Student: The target is a Sel1 repeat family protein from Chromatiaceae, with this sequence: MKKLAMVALATSLLTGVFSPNLYANDAVGAEEKRIRSFLYTTDFDNAIGQVQRREFAEAYPNLLQFARYGEKYAQYSLGLLLVSGEGVPLDIEQGLVWMRLALEQKTSDWEKRYEAVTKNLTKEQMAALEPMYQEYKRKYGADAQNMRCASETRRGSNMRIHVCRKTLLNQEFYSVVEYAEDKPTN

The starting minibinder is: SLFEGIDPEEFLLNRIVNYLEDNGYDARKVLKRYLKSAEDKEEKLKELVFRLFSGDYDDILKE

The two are predicted to dock like this:
């Protein structure tokens, strides 16, 4: 791959003093953190319950946290709050980006709904989503957040489903990646 | 951004119409029924967008 090799070599040579950590590079400003699985699950279940009870303003910060941790339900639901304006100011661009990122889990209903919610957006508007989508995928995508996405056969059925699952460490912890730039500014 | 200046009500309405028509519903009839007594049209449109795209719509689409 001639272009890729030239870019890598030029980048290394231009910096002069280059830390090997920057070649790992999907983790810019990143801090890996472990959370006890029962605490993680309890907090995530609370966020899900807030959505089910239509407590959207209260759900938003919790959904944002778990969306940043790679949880596909949280990414889809957060995106939907933002494109609807329920509980938070309408933010079409960010909302569509979160919904698209959730499609790393190939949930048939979500794919149909994303296609519908983007219908009749211009090609220019769709292209404009790409930079933010690539940045969100780098930070909060399944690979970045230690999520494993795979097709599984549903128990008691011949139906296959595609599920993204957080990896459980030592039967006790979930690993997440937090970014300094995501900390509250107040 | 290409999303700045978009009228929120127009955006919401277009998403609802797109979804209903793609699923074989008469968007005008559904919207007329759903908004019939709404004091705040924009808030009702937000609610409808969320419900349609979260899958919470069986009672909305029945007559």
């Amino acid at each position: 791959m001639k272009k890729l090799a030239m870019v890598a070599l030029a980048t290394s040579l231009l910096t002069g003093v280059f830390s090997p950590n920057l070649y790992a590079n999907d983790a810019v400003g990143a801090e890996e953190k472990r959370i006890r699985s029962f605490l993680y699950t309890t907090d995530f279940d609370n966020a899900i319950g807030q959505v089910q009870r239509r407590e959207f303003a209260e759900a938003y910060p919790n959904l944002l946290q778990f969306a940043r941790y790679g949880e596909k339900y949280a990414q889809y639901s957060l995106g939907l709050l933002l494109v609807s304006g329920e509980g938070v100011p309408l933010d079409i661009e960010q909302g569509l980006v979160w919904m698209r990122l959730a499609l790393e889990q190939k949930t048939s209903d979500w794919e149909k709904r994303y296609e519908a919610v983007t219908k009749n957006l211009t090609k220019e508007q769709m292209a404009a989503l790409e930079p933010m989508y690539q940045e969100y995928k780098r930070k909060y995508g399944a690979d970045a957040q230690n999520m494993r996405c795979a097709s599984e056969t549903r128990r008691g059925s011949n139906m296959r489903i595609h599920v993204c699952r957080k990896t459980l460490l030592n039967q006790e912890f979930y690993s997440v990646v937090e970014y300094a730039e995501d900390k509250p500014t107040n | 951004s290409l999303f700045e200046g978009i009228d929120p009500e127009e955006f919401l309405l277009n998403r609802i119409v797109n979804y209903l028509e793609d699923n074989g519903y008469d968007a005008r009839k559904v919207l007329k029924r759903y908004l019939k007594s709404a004091e705040d049209k924009e808030e009702k449109l937000k609610e409808l967008v969320f419900r349609l795209f979260s899958g919470d719509y069986d009672d909305i689409l029945k007559e």

All structures and binding effects here are model predictions, not experimental findings.

True or false: with F53Y, the binder no longer binds the target as well as the starting design.

Tutor: False; it is predicted to bind better, and becomes the baseline. F53, in the binder's third helix, rests against target L80, R113, A116 and V117, and its backbone hydrogen-bonds to Y76. Tyrosine keeps all this and adds a hydrogen bond with R113, while binder N18 gains contact with target A116. The site seems to suit a ring with a polar tip.

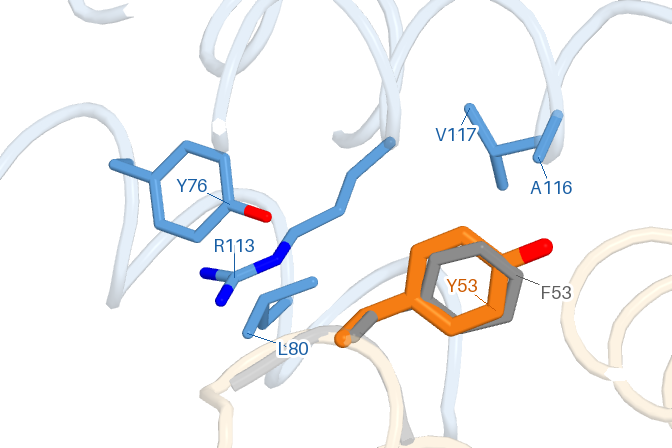
F53Y beside target Y76, L80, R113, A116 and V117, with the old side chain gray, the new one orange and the target's residues blue. Dashes in these pictures mark polar contacts in a single prediction; the text follows the consensus of the predictions, so the two can differ.

Student: Would the binder bind better or worse after F11M?

Tutor: Far worse, the prediction says. F11, in the first helix, lies against target V83 and I92. With methionine, no reliable bound arrangement emerges. A flexible chain may be a poor substitute for a broad, rigid ring on this hydrophobic patch.

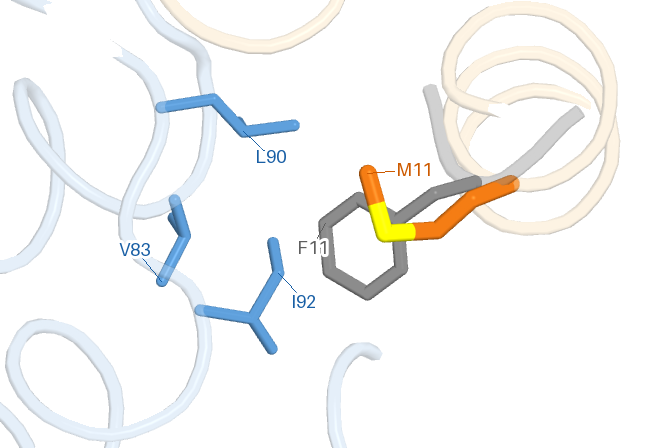
F11M near target V83, L90 and I92.

Student: True or false: L52G makes it a weaker binder.

Tutor: True, it is predicted to become much weaker, with no dependable placement on the target. L52 only grazes target R113, so its contacts don't explain this. Glycine may instead destabilize the third helix, which presents the binder's F50 and Y53.

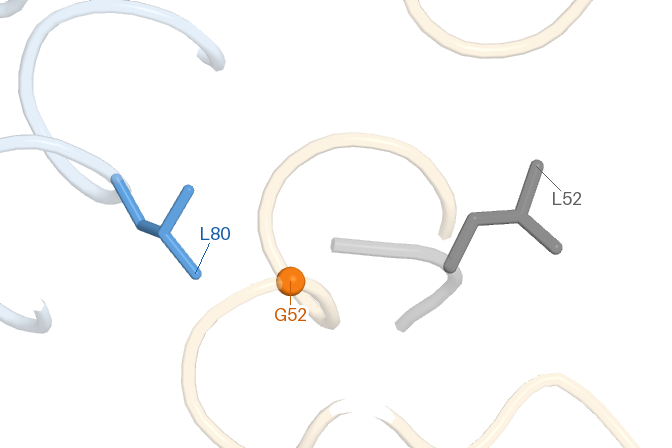
L52G near target L80, with the variant overlaid on the baseline's pose.

Student: True or false: with L2K/E47D/V49R/S54V, the binder falls short of the baseline.

Tutor: True, predicted binding is far poorer, and its position becomes uncertain. In the baseline, binder L2 lies against target E124 and Q125, E47 forms a salt bridge with target R54, and V49 touches target S84. Binder S54 hardly reaches the target. Aspartate may be too short for the bridge, or arginine too bulky beside S84, but the effects can't be separated.

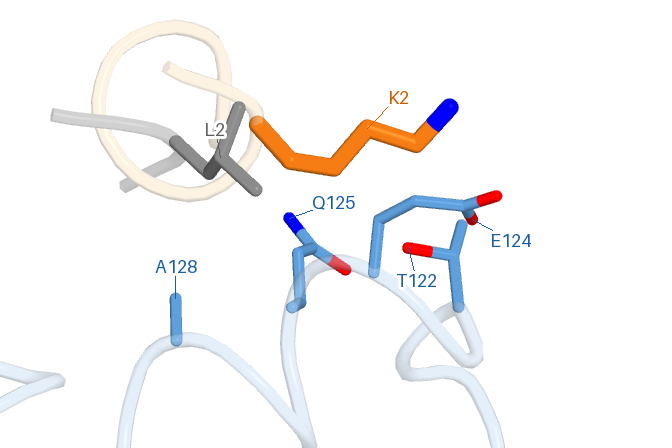
L2K near target E124, Q125 and A128, with the variant overlaid on the baseline's pose.

Student: Would it bind better or worse after F50Y?

Tutor: Neither, predicted binding is similar, so the baseline stays. F50 sits in a hydrophobic patch of target V51, F56, L80 and L81. Tyrosine keeps the last three and trades V51 for E86. The ring probably does the work, with the hydroxyl tolerated near the patch's polar edge.

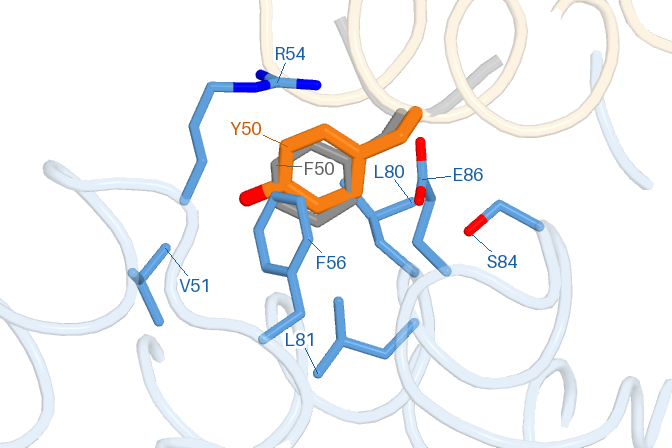
F50Y among target V51, F56, L80, L81 and E86.

Student: True or false: S1N weakens the binder.

Tutor: False; its predicted binding barely shifts, and S1 stays. Serine only brushes target E93 in the baseline, whereas asparagine hydrogen-bonds to it. At a chain end, such a bond probably gains little over bonding to water.

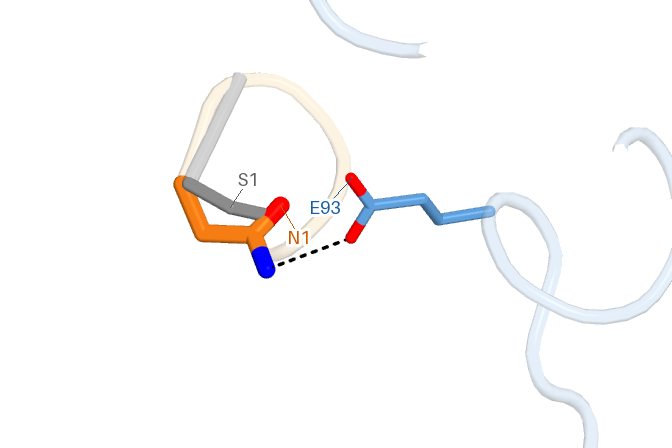
S1N beside target E93.

Student: True or false: with L12G/R15K/N18H/V49A, the binder no longer matches the baseline.

Tutor: True, it is predicted to bind far less well, with no convincing complex. Binder L12 and V49 both lean on target S84, and smaller residues would offer less cover. Binder R15 and N18 hydrogen-bond to the target backbone at V117 and A116, respectively, and both to N120. Lysine and histidine may not reproduce that geometry, though no single replacement can be blamed.

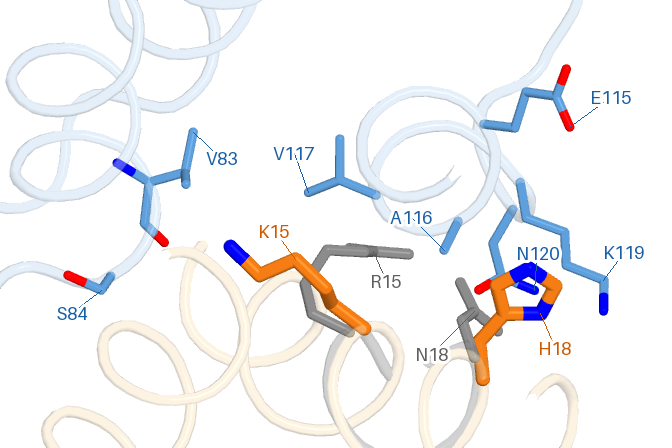
R15K and N18H near target A116, V117, K119 and N120, with the variant overlaid on the baseline's pose.

Student: Would binding be better or worse after P8L?

Tutor: Neither, it is expected to be similar, and P8 stays. Proline and leucine both offer a nonpolar surface to target L90, which may be all this spot needs. Elsewhere, binder F3 gains contact with target L96, and binder E47 loses a backbone hydrogen bond to target E86.

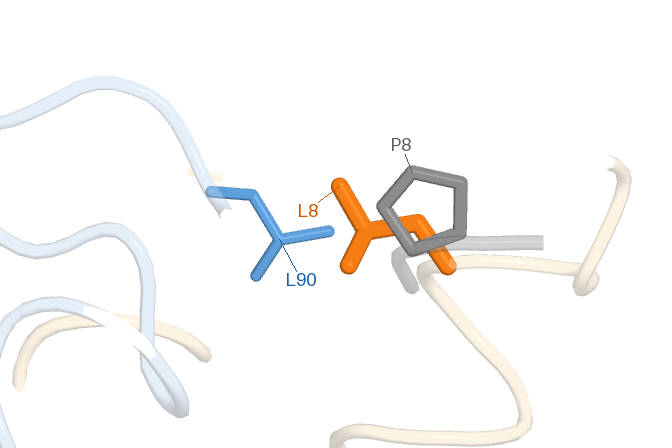
P8L beside target L90.

Student: True or false: L2I makes the binder weaker.

Tutor: False; predicted binding hardly moves, so L2 remains. Isoleucine lies against target E124 and Q125 as leucine does, though the backbone hydrogen bond to Q125 disappears. That bond seems dispensable.

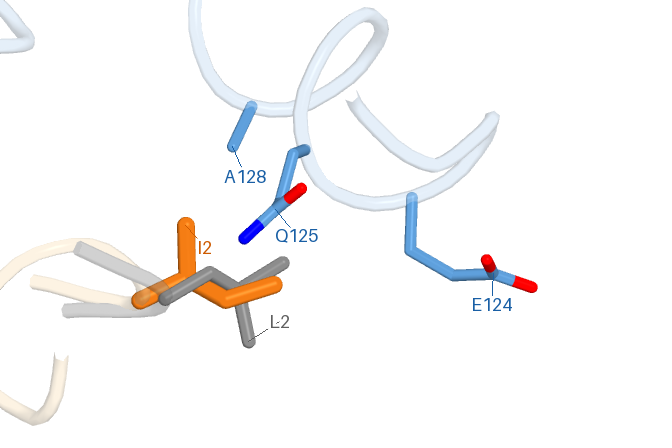
L2I near target E124, Q125 and A128.

Student: True or false: with R15K/K46A/E47A/F50R, the binder binds less well than the baseline.

Tutor: True, far less well in the prediction, which finds no trustworthy pose. Binder K46 normally lies along target S84, G85 and E86, and E47 pairs with target R54; alanines lack their reach and charge. F50R would bring a charge to the hydrophobic patch, and R15K could disturb the bonds to target V117 and N120. Any of these might contribute.

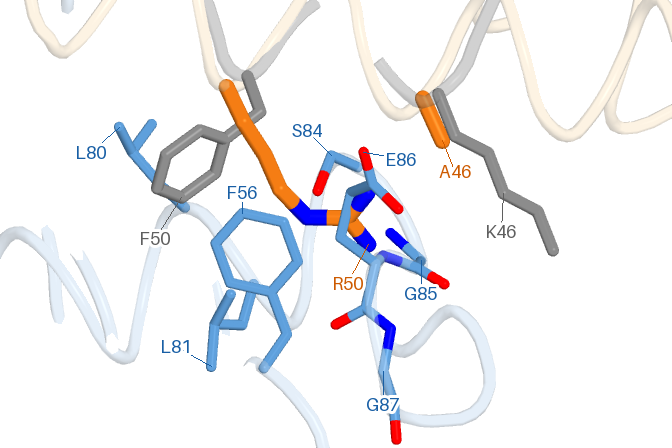
F50R and K46A near target F56, L80, L81, S84 and E86, with the variant overlaid on the baseline's pose.

Student: Would it bind better or worse after S1Y/D22Q/K46D/F50W?

Tutor: Much worse, apparently; the predicted placement is unreliable. Binder S1 has little contact to lose, but D22Q removes the charge that pairs with target K119. K46D would set an acid beside target E86, and tryptophan may crowd the patch F50 fills. These remain untested as separate causes.

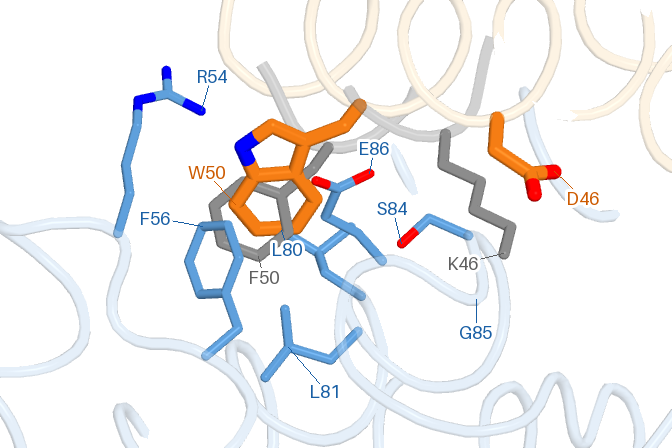
F50W and K46D near target F56, L80, L81, S84 and E86.

Student: True or false: Y53W makes it a weaker binder.

Tutor: True, it is predicted to become much weaker. Tryptophan keeps tyrosine's contacts with target Y76, L80, R113, A116 and V117, and even adds a hydrogen bond to the R113 backbone. Binder F3 gains target L96, but binder N18 loses its hold on A116. The larger ring may unsettle its neighbors, though the contacts hardly explain so big a drop.

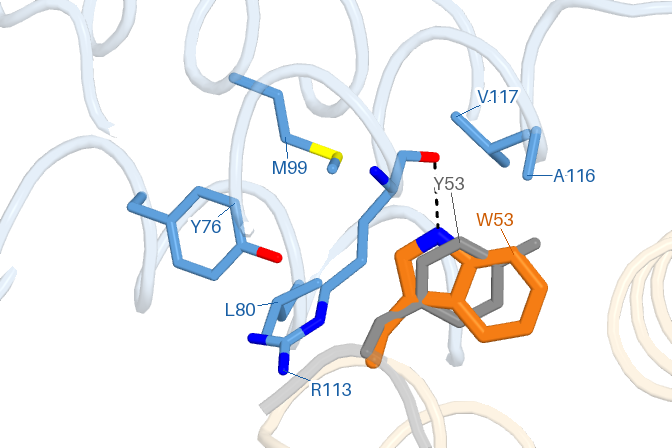
Y53W among target Y76, L80, R113, A116 and V117.

Student: True or false: with F11L/D22V/E47Q/Y53W, the binder no longer binds as well as the baseline.

Tutor: True, predicted binding falls sharply, with no clear bound position. Y53W was already costly alone. The others remove the ring facing target V83 and I92, and the charges pairing with target K119 and R54. Their share of the loss is unknown.

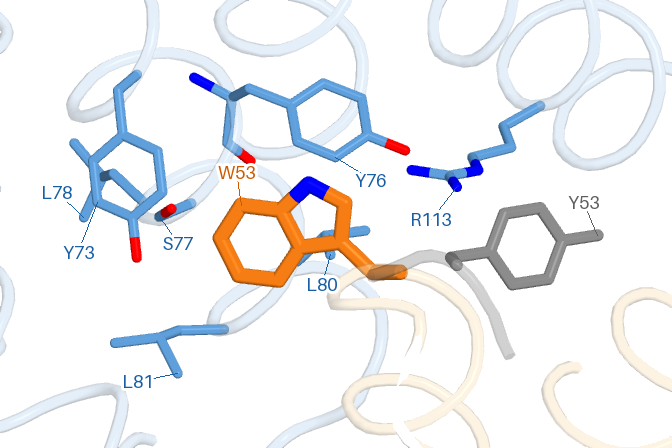
Y53W near target Y76, L80 and R113, with the variant overlaid on the baseline's pose.

Student: Would the binder bind better or worse after F50L?

Tutor: Worse, according to the prediction. Leucine touches target F56, L80, L81 and E86 but loses V51. Tyrosine made the same exchange without penalty, so the list of partners doesn't explain it. More likely, an aromatic ring fills this patch better.

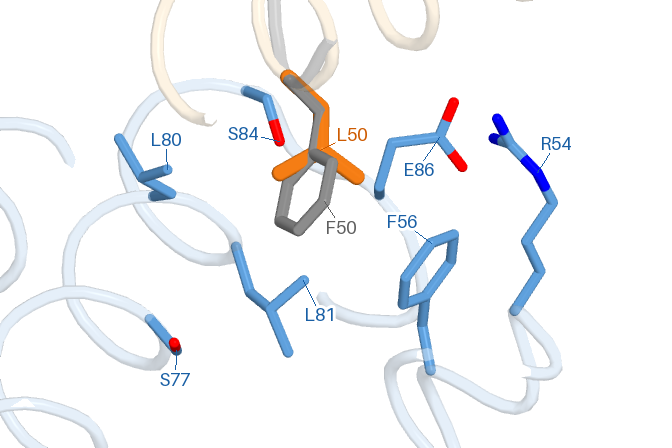
F50L among target F56, L80, L81 and E86.

Student: True or false: F11L/L12Y/D22N/G55D weakens the binder.

Tutor: True, it is predicted to be far weaker and cannot be placed with confidence. The binder again gives up its ring against target V83 and I92 and its charge opposite K119. Tyrosine adds bulk where L12 meets target S84, and aspartate may constrain the loop at G55, which just skims target R113. Which matters most is unresolved.

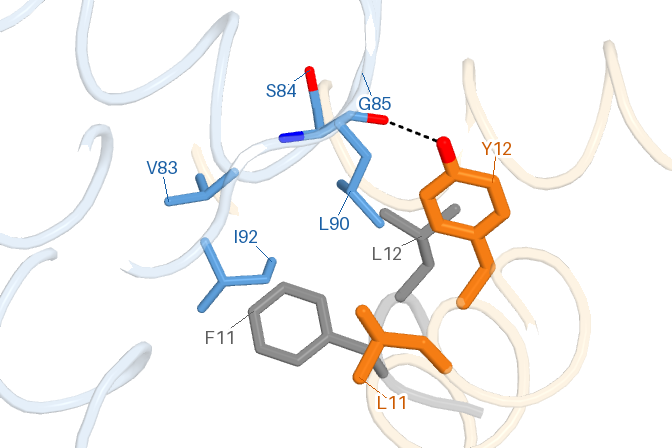
L12Y and F11L near target V83, S84, L90 and I92.

Student: True or false: with S1T/F3S/D22P/F50R, the binder falls behind the baseline.

Tutor: True, far behind in predicted binding, and it shifts on the target. Binder positions 1, 3 and 22 make no lasting contact, giving up F3's fit against target I92, E93, L121, Q125 and L129, and the salt bridge to K119. R50 touches only target E86. Binder G5 and I6 find new contacts, while L2 and P8 lose old ones. Losing both aromatic anchors is a plausible cause, but proline could also distort the first helix.

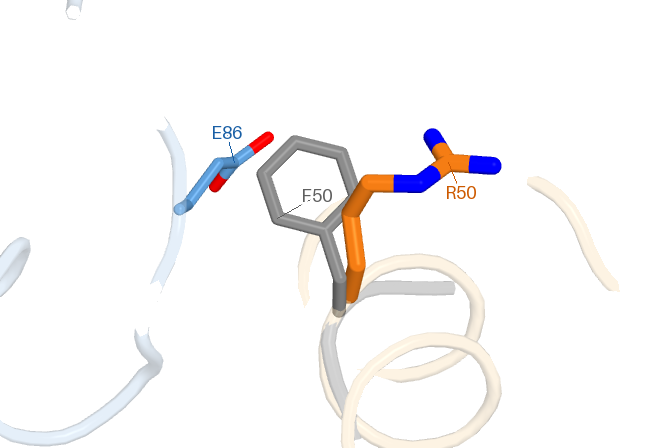
F50R beside target E86, with the baseline binder overlaid on the new pose.

Student: Would it bind better or worse after F11W/V30I/K44S/Y57T?

Tutor: Better, the prediction says, and all four replacements carry forward. Where F11 lay against target V83 and I92, tryptophan covers L90 and I92 and hydrogen-bonds to the V83 backbone, as its ring NH allows. Binder positions 30, 44 and 57 have no persistent target contact before or after. W11 is thus a plausible contributor, but it isn't tested alone, and the others could act through the fold.

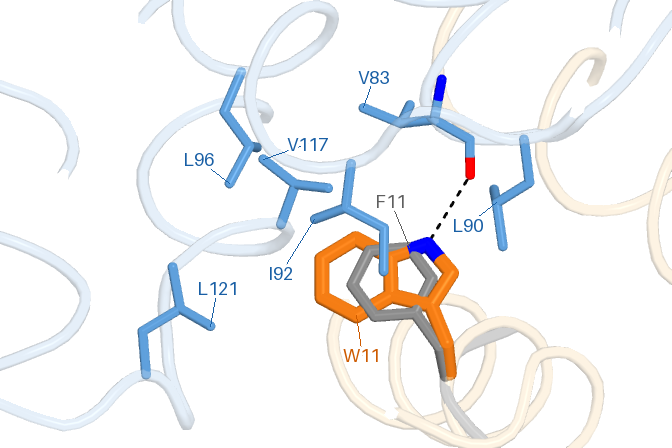
F11W near target V83, L90 and I92.

Student: Which design comes out best overall?

Tutor: This one, with F11W/V30I/K44S/F53Y/Y57T, is predicted to bind better than the start and has a confidently modelled interface: SLFEGIDPEEWLLNRIVNYLEDNGYDARKILKRYLKSAEDKEESLKELVFRLYSGDTDDILKE

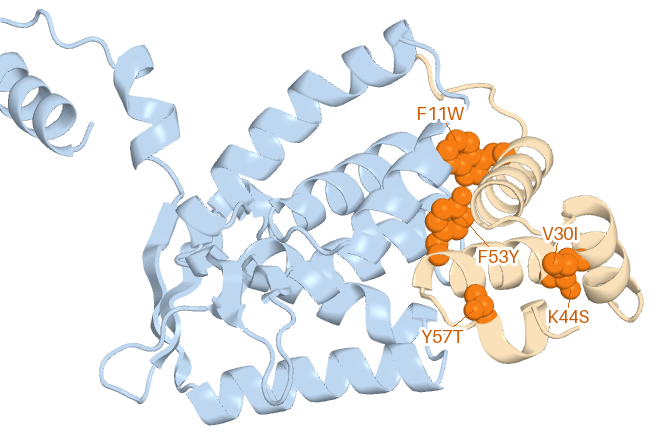
The final complex, with the target pale blue, the binder pale orange and side chains that differ from the start as orange spheres.

Student: So what does this target want from a binder?

Tutor: The predictions favor aromatic rings matched to each site. At binder position 53, against target L80, R113, A116 and V117, tyrosine beats phenylalanine, and tryptophan fares badly. At 50, over target F56, L80 and L81, phenylalanine or tyrosine beats leucine. At 11, beside target V83 and I92, the best design has tryptophan, and methionine is strongly disfavored.

The favored designs also keep binder F3 against target I92 and L129, R15 and N18 bonded to the target backbone, D22 opposite target K119, and K46 and E47 near target E86. That evidence is softer, because these positions change only in groups.

Binder positions 1, 2 and 8 tolerate the replacements tried singly, without gain. The predictions argue against glycine at 52, against stripping rings and salt bridges together, and against assuming that an extra hydrogen bond means tighter binding.